The target is a lipoyl-binding domain-containing protein from Paenibacillus.

Target sequence: MGLQYDVTTPFAGTIERIFVSPGDPVEEGGVLFSLSAGGLTHAILAPVTGISGHMEVALGEYVISGMILTHIIEQAGEPEAEPEGEAP

Starting antibody Fv, with heavy (HC) and light (LC) chains each numbered sequentially: VH: QVQLVQSGAEVKKPGASVKVSCKASGYTNLIAFISWVRQAPGQGIEWMGWILEYDGYTNYAQKVQGRVTMTTDRSTSTAYMDLRSLRSDDTAVYYCARLDLDLQPSTLTTIEIWVWGQGTTVTVSS VL: DVVMTQSPLSLPVTLGQPASISCRSSQSFLQSNGNTYLNWFQQRPGQSPRRLIYKVSNRASGVPDRFSGSGSGTDFTLKISRVEAEDVGFYYCMQRSLSPWTFGGGTKVEIK

The two are predicted to dock like this:
Amino acid sequence: MGLQYDVTTPFAGTIERIFVSPGDPVEEGGVLFSLSAGGLTHAILAPVTGISGHMEVALGEYVISGMILTHIIEQAGEPEAEPEGEAP
Amino acid sequence: QVQLVQSGAEVKKPGASVKVSCKASGYTNLIAFISWVRQAPGQGIEWMGWILEYDGYTNYAQKVQGRVTMTTDRSTSTAYMDLRSLRSDDTAVYYCARLDLDLQPSTLTTIEIWVWGQGTTVTVSS
Amino acid sequence: DVVMTQSPLSLPVTLGQPASISCRSSQSFLQSNGNTYLNWFQQRPGQSPRRLIYKVSNRASGVPDRFSGSGSGTDFTLKISRVEAEDVGFYYCMQRSLSPWTFGGGTKVEIK
């Protein structure tokens, strides 16, 4: 079973760009969204390494502080029978 | 190995509903798209939608929006596709397809495991 | 919607000769992270599809090395370097980058 992490925004603003699609791999610290607020651009970063879930927001949507933008699923599942470069 | 086994063939009249099941056996990951497609006789493959296993979020093709419901039951490892208000042009072989995603964090690459069910023939005739 | 157009619709080939199938999309589906989720599926007569190629050029596990994928932008190609009798059937390209997920119309490969 994997762990679900919510990706929230600490800022109010308008979603300017979305850098990730459902099912994409993401790395901790990688940029997932940019917001426009008061003439400034803010980056929303991945809090963990994992696979992106579905988007809770759309391009151009106004969001407020604490809103969930997407999810990241950190895999904790059983190792595959024949590893293909994955370390236990 | 993951295998998908679908429920048996159905014959329906226009206006009825059909519910096709898709049971997974073997190990499955939590991050998975369970997709449903159909193939009408002599036609190509048409995507109907997918459901995300981790939270049940659905994305339906516009052509079937309002007539389809996709669900999962993790306790039985079974996905369902319920298509209502059947018409003769819904006659097709219906497939479930499971895309399991696993991440190799050392290389930040995904392993994609794509498995298809055997298909379920649904015939809608008056 | 991303329209996927395959050519040719029917491809008669001689055993041992190469085959090439084209797939063109109505728009790019390159993601901002650099991924293009373009798949190729094989469907033998009376069977479920099986995946041959993912992310444009990666062979799926168990797929013979005579199959290769290439392309970028809106133009993609599946090649079979030497066609074998078991390669008869339909081949579909498919994109899963943008909703809705869309398939090409299919290419029938047959031995002449």

Every structure and binding effect here comes from computation, not measurement.

## Mutant 1: HC 57

Q: HC Tyr57, in CDR-H2, rests against target His54. How would p.Tyr57Phe change engagement with the target?

A: Predicted engagement is about the same. Phe keeps the His54 contact, suggesting the hydroxyl adds little. The starting design remains the template, the best design so far.

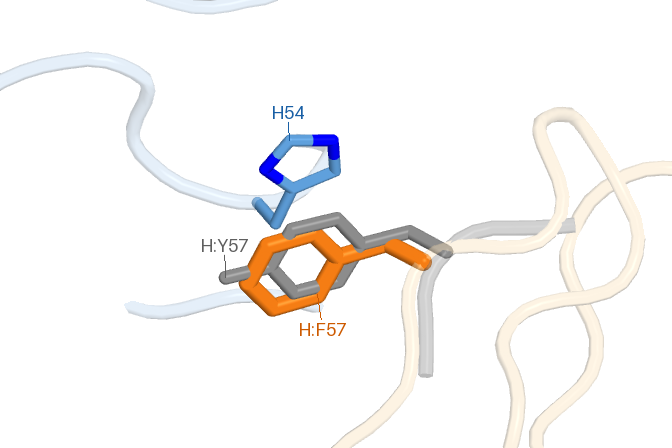
HC p.Tyr57Phe beside target His54, with the old side chain gray, the new one orange and the target blue. Each close-up shows one of several predicted models, with close polar atoms joined by dashes; only those that persist from model to model count as bonds in the text.

## Mutant 2: HC 102, LC 32

Q: HC Asp102 (CDR-H3) sits near target Glu80, and LC Ser32 (CDR-L1) hydrogen-bonds to target Phe19's backbone. Is binding impaired by HC p.Asp102Ile with LC p.Ser32Asn?

A: Not at all; predicted binding is enhanced, and this becomes the template. The pose shifts, with HC Ile102 grazing target Gln75 and Pro79, and LC Asn32 brushing target Ile18 and Phe19. Relief of charge repulsion may help, though neither swap is tested alone.

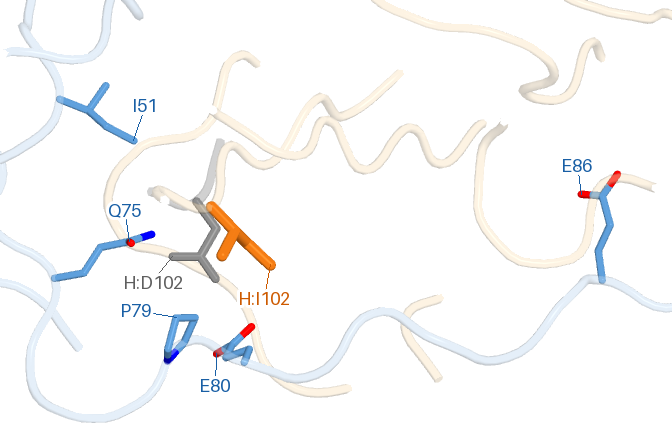
HC p.Asp102Ile with target Gln75, Pro79 and Glu80.

## Mutant 3: HC 33, LC 61

Q: HC Phe33 (CDR-H1) lies on target Pro22 and Gly23, and LC Ser61 (CDR-L2) touches target Glu82. Does HC p.Phe33Ile with LC p.Ser61His damage the interface?

A: Yes, predicted binding suffers badly, and no reliable complex emerges. Branched Ile may fit that loop less well than a flat ring, but either swap could be responsible.

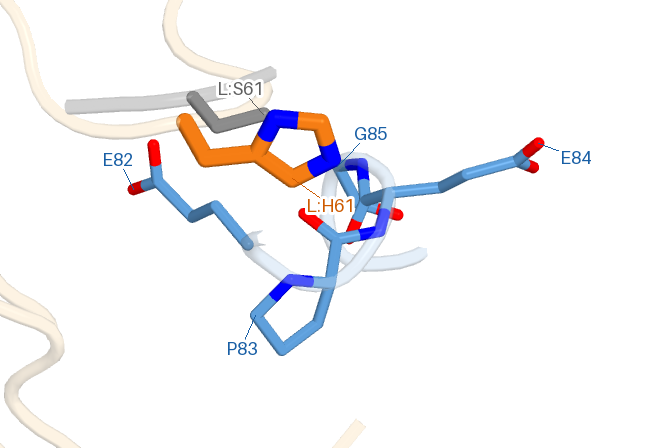
LC p.Ser61His overlaid on the template's pose, near target Glu82 and Pro83.

## Mutant 4: HC 101, LC 60

Q: HC Leu101 (CDR-H3) contacts target Gly23 and Ile51, and its backbone hydrogen-bonds to target Gln75. LC Ala60 (CDR-L2) has no stable contact. How would HC p.Leu101Met with LC p.Ala60Pro change engagement?

A: Predicted engagement hardly moves, so the template stays. HC Met101 retains only Gly23, while LC Pro60 grazes target Glu82. Another sizeable hydrophobic residue seems tolerable at HC 101.

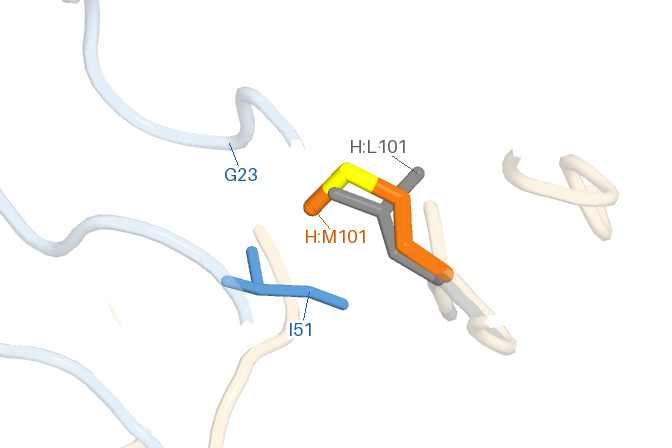
HC p.Leu101Met with target Gly23 and Ile51.

## Mutant 5: LC 33 and 37

Q: In CDR-L1, LC Asn33 and Tyr37 both hydrogen-bond to target Asp24. Is binding impaired by p.Asn33Glu with p.Tyr37Lys?

A: Yes, predicted binding is impaired. LC Lys37 forms a salt bridge with Asp24, but LC Glu33 finds no lasting partner, the pose moves, and LC Gln31 loses its hydrogen bond to target Ser21. The new charge pair apparently cannot repay those losses.

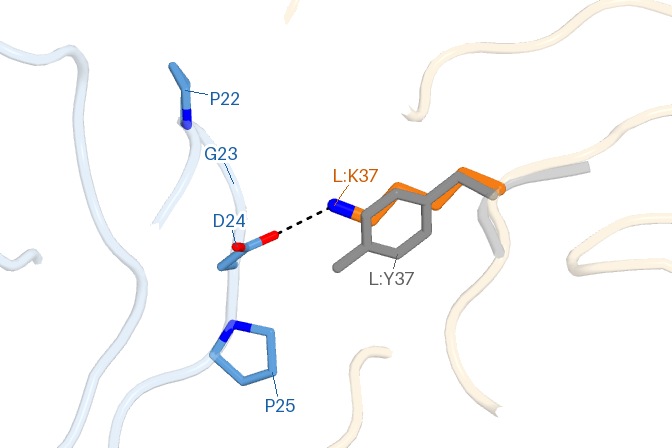
LC p.Tyr37Lys with target Asp24 and Pro25.

## Mutant 6: HC 57 and 101, LC 61

Q: HC Tyr57 touches target His54, HC Leu101 meets target Gly23, Ile51 and Gln75, and LC Ser61 touches target Glu82. Do HC p.Tyr57Arg, HC p.Leu101Ala and LC p.Ser61Leu together damage the interface?

A: Yes, predicted binding falls sharply, with no dependable pose. Losing an aromatic ring and shrinking a hydrophobic side chain are both plausible causes, but the swaps cannot be separated.

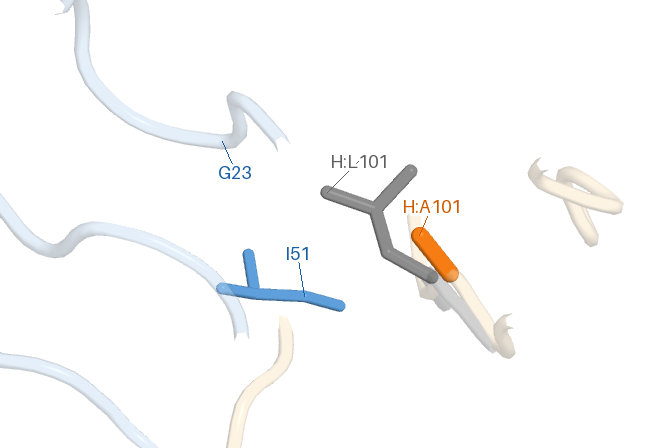
HC p.Leu101Ala overlaid on the template's pose, by target Gly23 and Ile51.

## Mutant 7: HC 31

Q: HC Ile31 (CDR-H1) sits against target Ile51 and Ile73. How would p.Ile31Asn change engagement?

A: It strengthens predicted engagement and gives a new template. Asn keeps both contacts and adds a hydrogen bond to Ile73's backbone, the likely source of the gain. Even a hydrophobic patch can offer polar backbone partners.

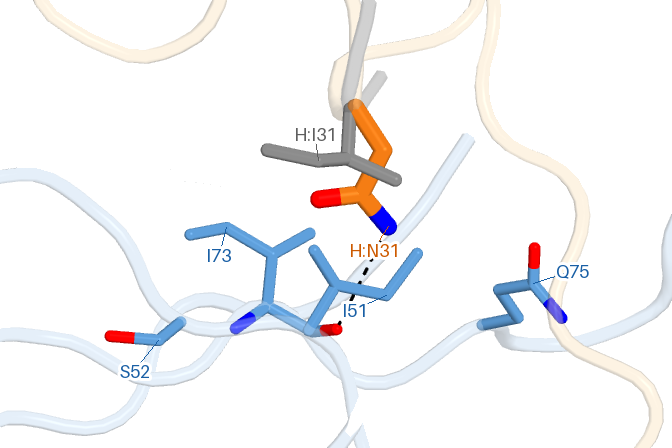
HC p.Ile31Asn with target Ile51 and Ile73.

## Mutant 8: HC 31, LC 32 and 37

Q: HC Asn31 touches target Ile51 and bonds to target Ile73, LC Asn32 brushes target Ile18 and Phe19, and LC Tyr37 bonds to target Asp24. Is binding impaired by HC p.Asn31Val, LC p.Asn32Met and LC p.Tyr37Val?

A: Yes, severely, in the prediction. HC Val31 keeps the packing without the hydrogen bond, LC Val37 loses contact, and LC Met32 lands on target Gly30 as the pose shifts. New bonds elsewhere, including LC Gln31 to Asp24, seem too little to compensate.

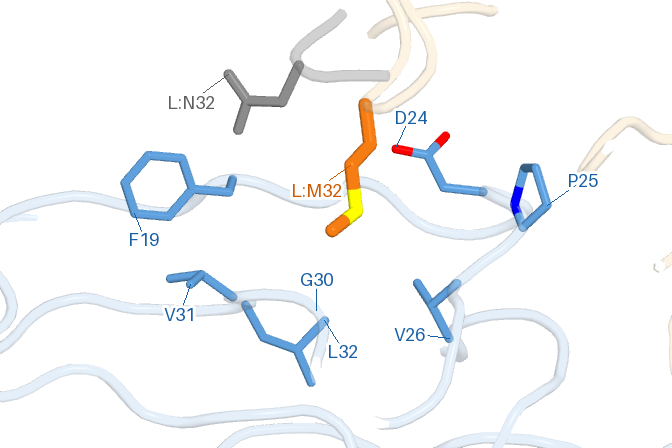
LC p.Asn32Met with target Phe19 and Gly30, the template overlaid on the new pose.

## Mutant 9: HC 101

Q: HC Leu101 nestles against target Gly23 and Ile51. Does p.Leu101Lys damage the interface?

A: Yes, predicted binding suffers greatly, leaving no trustworthy pose. Since similarly long Met seemed acceptable, the likely problem is placing a charge against a nonpolar surface.

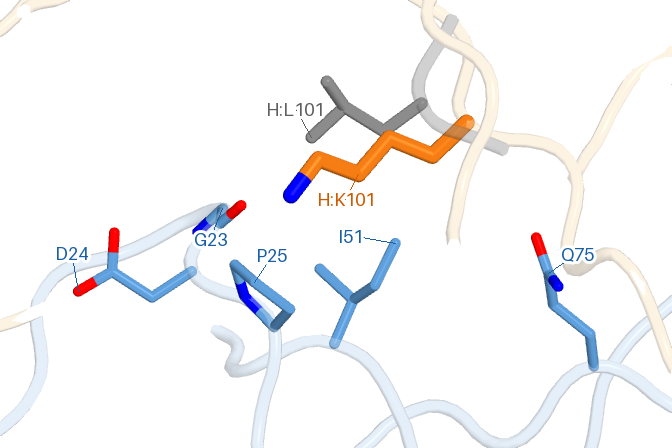
HC p.Leu101Lys overlaid on the template's pose, near target Gly23 and Ile51.

## Mutant 10: HC 104 and 108, LC 35

Q: In CDR-H3, HC Gln104 grazes target Glu82 and HC Leu108 covers target Pro25, Val26 and Glu27. LC Asn35 (CDR-L1) has no regular partner. How would HC p.Gln104Glu, HC p.Leu108Met and LC p.Asn35Asp change engagement?

A: They strengthen predicted engagement, and all enter the template. HC Met108 keeps Leu's contacts and also reaches target Thr49, while LC Gln31 gains a hydrogen bond to target Asp24. Neither new acid holds a contact. Met's reach may explain the gain, but it is not isolated.

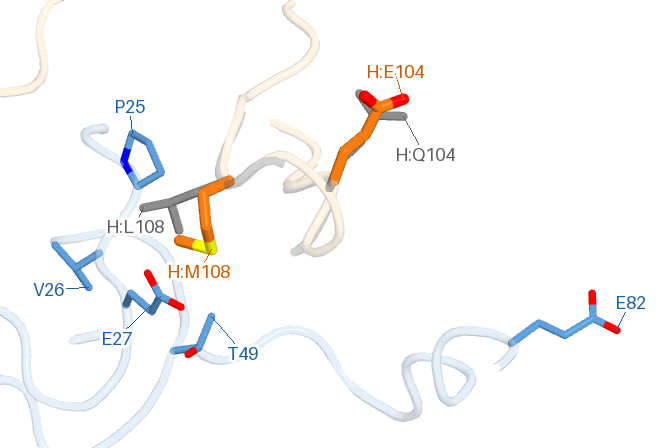
HC p.Leu108Met and p.Gln104Glu with target Pro25, Val26, Glu27, Thr49 and Glu82.

## Mutant 11: HC 54, LC 32 and 37

Q: HC Tyr54 (CDR-H2) contacts target Gln4, Gly53, His54, His71 and Ile73, hydrogen-bonding to His71 and His54's backbone. LC Asn32 now bonds to target Phe19's backbone, and LC Tyr37 to target Asp24. Is binding impaired by HC p.Tyr54Thr, LC p.Asn32Asp and LC p.Tyr37Leu?

A: Yes, predicted binding is heavily impaired, and the complex becomes uncertain. Thr is probably too short to replace Tyr, though the LC swaps also remove hydrogen-bond donors.

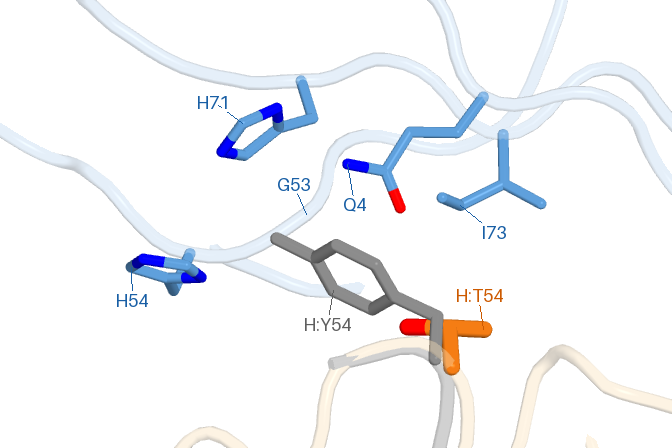
HC p.Tyr54Thr with target Gln4, His54, His71 and Ile73.

## Mutant 12: HC 105 and 108, LC 33

Q: HC Pro105 (CDR-H3) has no stable contact, HC Met108 spans target Pro25 to Glu27 and Thr49, and LC Asn33 now only skims target Asp24 and Pro25. Do HC p.Pro105Arg, HC p.Met108Arg and LC p.Asn33Gln damage the interface?

A: Yes, predicted binding drops steeply, without a credible pose. Despite nearby target acids, Arg may pack poorly at HC 108, or losing Pro may loosen the loop.

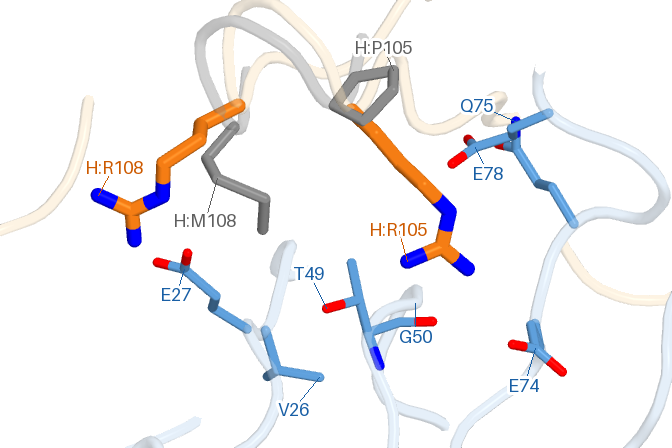
HC p.Met108Arg and p.Pro105Arg overlaid on the template's pose, near target Glu27, Thr49 and Glu78.

## Mutant 13: HC 33

Q: HC Phe33 lies across target Pro22 and Gly23. How would p.Phe33Trp change engagement?

A: It greatly weakens predicted engagement. Trp keeps only Pro22 and the pose shifts. HC Leu30 leaves target Gly2 and Ile73, and LC Asn32 loses its bond to target Phe19. The larger ring probably does not fit.

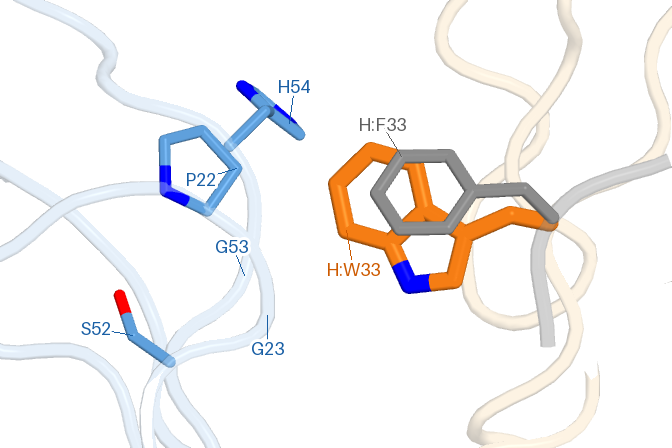
HC p.Phe33Trp with target Pro22 and Gly23, the template overlaid on the new pose.

## Mutant 14: HC 110

Q: HC Thr110 (CDR-H3) touches target Pro25. Is binding impaired by p.Thr110Tyr?

A: Yes, predicted binding is far weaker, and no convincing pose is found. There is probably too little room here for an aromatic ring.

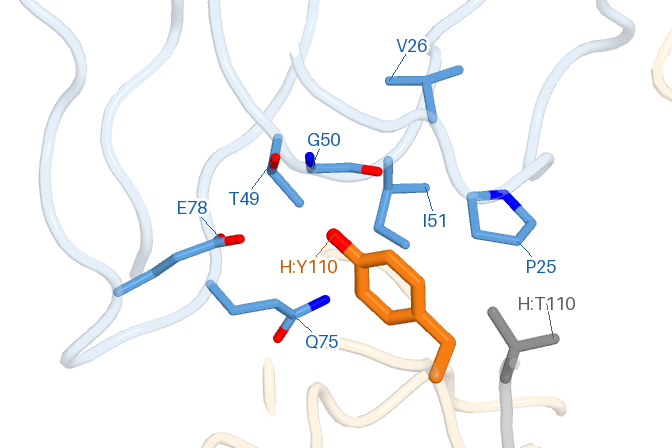
HC p.Thr110Tyr with target Pro25, Thr49 and Ile51.

## Mutant 15: HC 54

Q: HC Tyr54 sits among target Gln4, Gly53 and Ile73, and hydrogen-bonds to target His54 and His71. Does p.Tyr54Phe damage the interface?

A: Yes, binding likely suffers. Phe keeps only Gln4 and Ile73, both hydrogen bonds vanish, and HC Leu30 slips off target Gly2 and Ile73. Unlike at HC 57, the hydroxyl appears to anchor the ring.

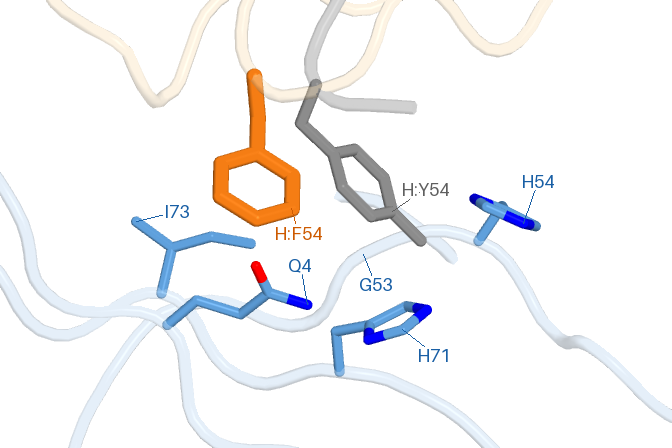
HC p.Tyr54Phe with target Gln4, His54, His71 and Ile73.

## Mutant 16: HC 55 and 57

Q: In CDR-H2, HC Asp55 hydrogen-bonds to target His54 and lies near target Glu56, while HC Tyr57 leans on that histidine. How would p.Asp55Arg with p.Tyr57Leu change engagement?

A: Predicted engagement weakens drastically, with no reliable pose. Reversing the charge could ease repulsion from Glu56, but disturbing both partners of His54 probably costs more.

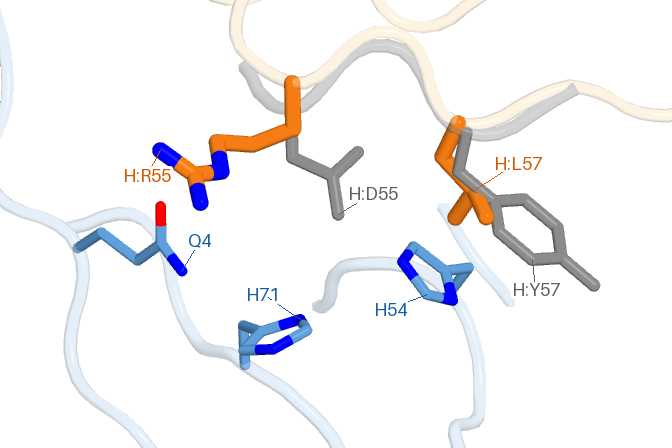
HC p.Asp55Arg and p.Tyr57Leu overlaid on the template's pose, near target His54 and His71.

## Mutant 17: HC 54, 108 and 110

Q: HC Tyr54 bonds to target His54 and His71, HC Met108 covers target Pro25 to Glu27 and Thr49, and HC Thr110 touches Pro25. Is binding impaired by p.Tyr54Met, p.Met108Leu and p.Thr110Leu?

A: Yes, predicted binding is much worse. In a shifted pose, HC Met54 keeps only target Ile73 and HC Leu108 only Glu27, although HC Leu110 adds target Ile51. Losing Tyr's hydrogen bonds probably contributes, as with Phe.

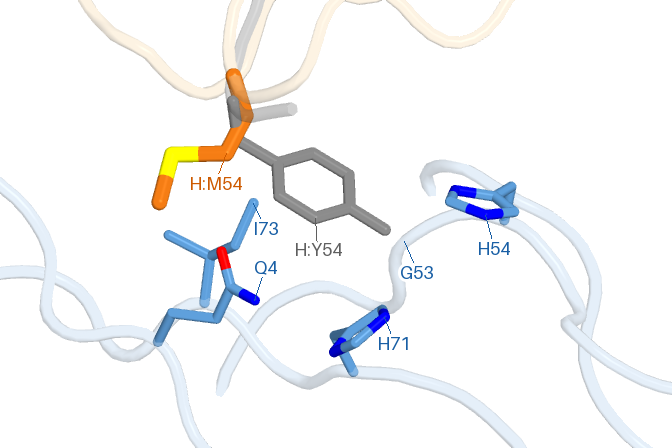
HC p.Tyr54Met with target His54, His71 and Ile73.

## Mutant 18: HC 33

Q: HC Phe33 rests on target Pro22 and Gly23. Does p.Phe33Pro damage the interface?

A: Yes, predicted binding suffers severely, and no dependable complex forms. Pro removes the aromatic face and may distort the backbone. Alongside the Ile and Trp mutants, this suggests a site closely matched to Phe.

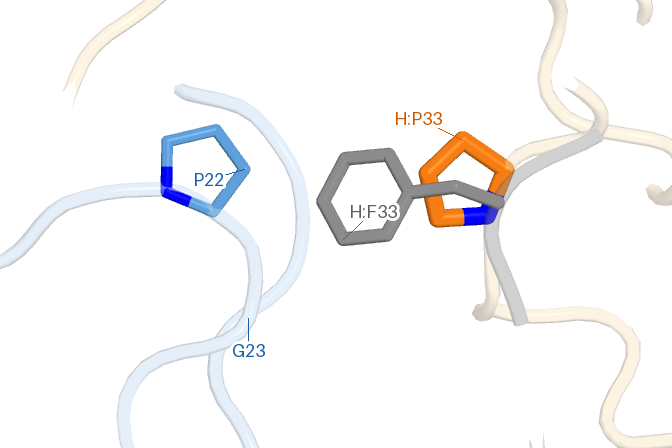
HC p.Phe33Pro overlaid on the template's pose, by target Pro22 and Gly23.

## What the target favors

The best design is mutant 10, predicted to bind far better than the start, with a confidently modelled interface. It carries HC p.Ile31Asn, p.Asp102Ile, p.Gln104Glu and p.Leu108Met, plus LC p.Ser32Asn and p.Asn35Asp.

Final sequence: VH: QVQLVQSGAEVKKPGASVKVSCKASGYTNLNAFISWVRQAPGQGIEWMGWILEYDGYTNYAQKVQGRVTMTTDRSTSTAYMDLRSLRSDDTAVYYCARLDLILEPSTMTTIEIWVWGQGTTVTVSS VL: DVVMTQSPLSLPVTLGQPASISCRSSQSFLQNNGDTYLNWFQQRPGQSPRRLIYKVSNRASGVPDRFSGSGSGTDFTLKISRVEAEDVGFYYCMQRSLSPWTFGGGTKVEIK

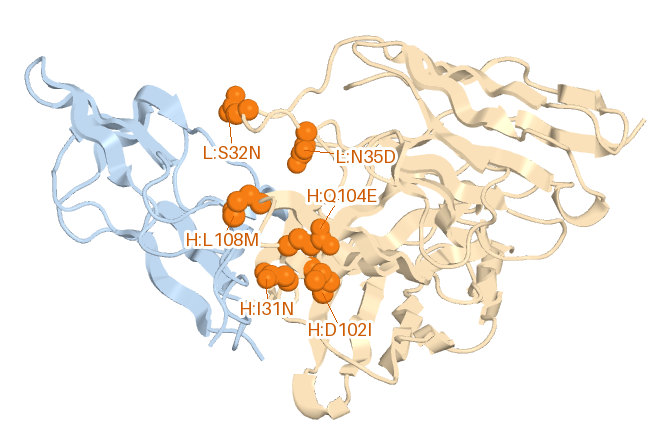
The final complex, with the target pale blue, the binder pale orange and the changed side chains as orange spheres.

The predictions favor Tyr at HC 54, hydrogen-bonding to target His54 and His71, with HC Asp55 and an aromatic at HC 57 supporting that His54. They favor Phe at HC 33 over target Pro22 and Gly23, Leu or Met at HC 101, compact Thr at HC 110 and probably Met at HC 108. Asn is preferred at HC 31, although its bond to target Ile73 is absent from the final model.

The LC contribution is mostly polar: its Gln31, Asn32 and Tyr37 hydrogen-bond to the target's Ser21, Asp24 and Phe19 backbone. Swaps at LC 37 never come alone, so the case for Tyr there is less direct.

The predictions argue against extra bulk at HC 33 or 110, losing the hydroxyl at HC 54, and perhaps an acid at HC 102. Although the target is acidic, every mutant adding Lys or Arg is predicted to bind worse, so preserving packing and hydrogen bonds looks safer than chasing charge pairs.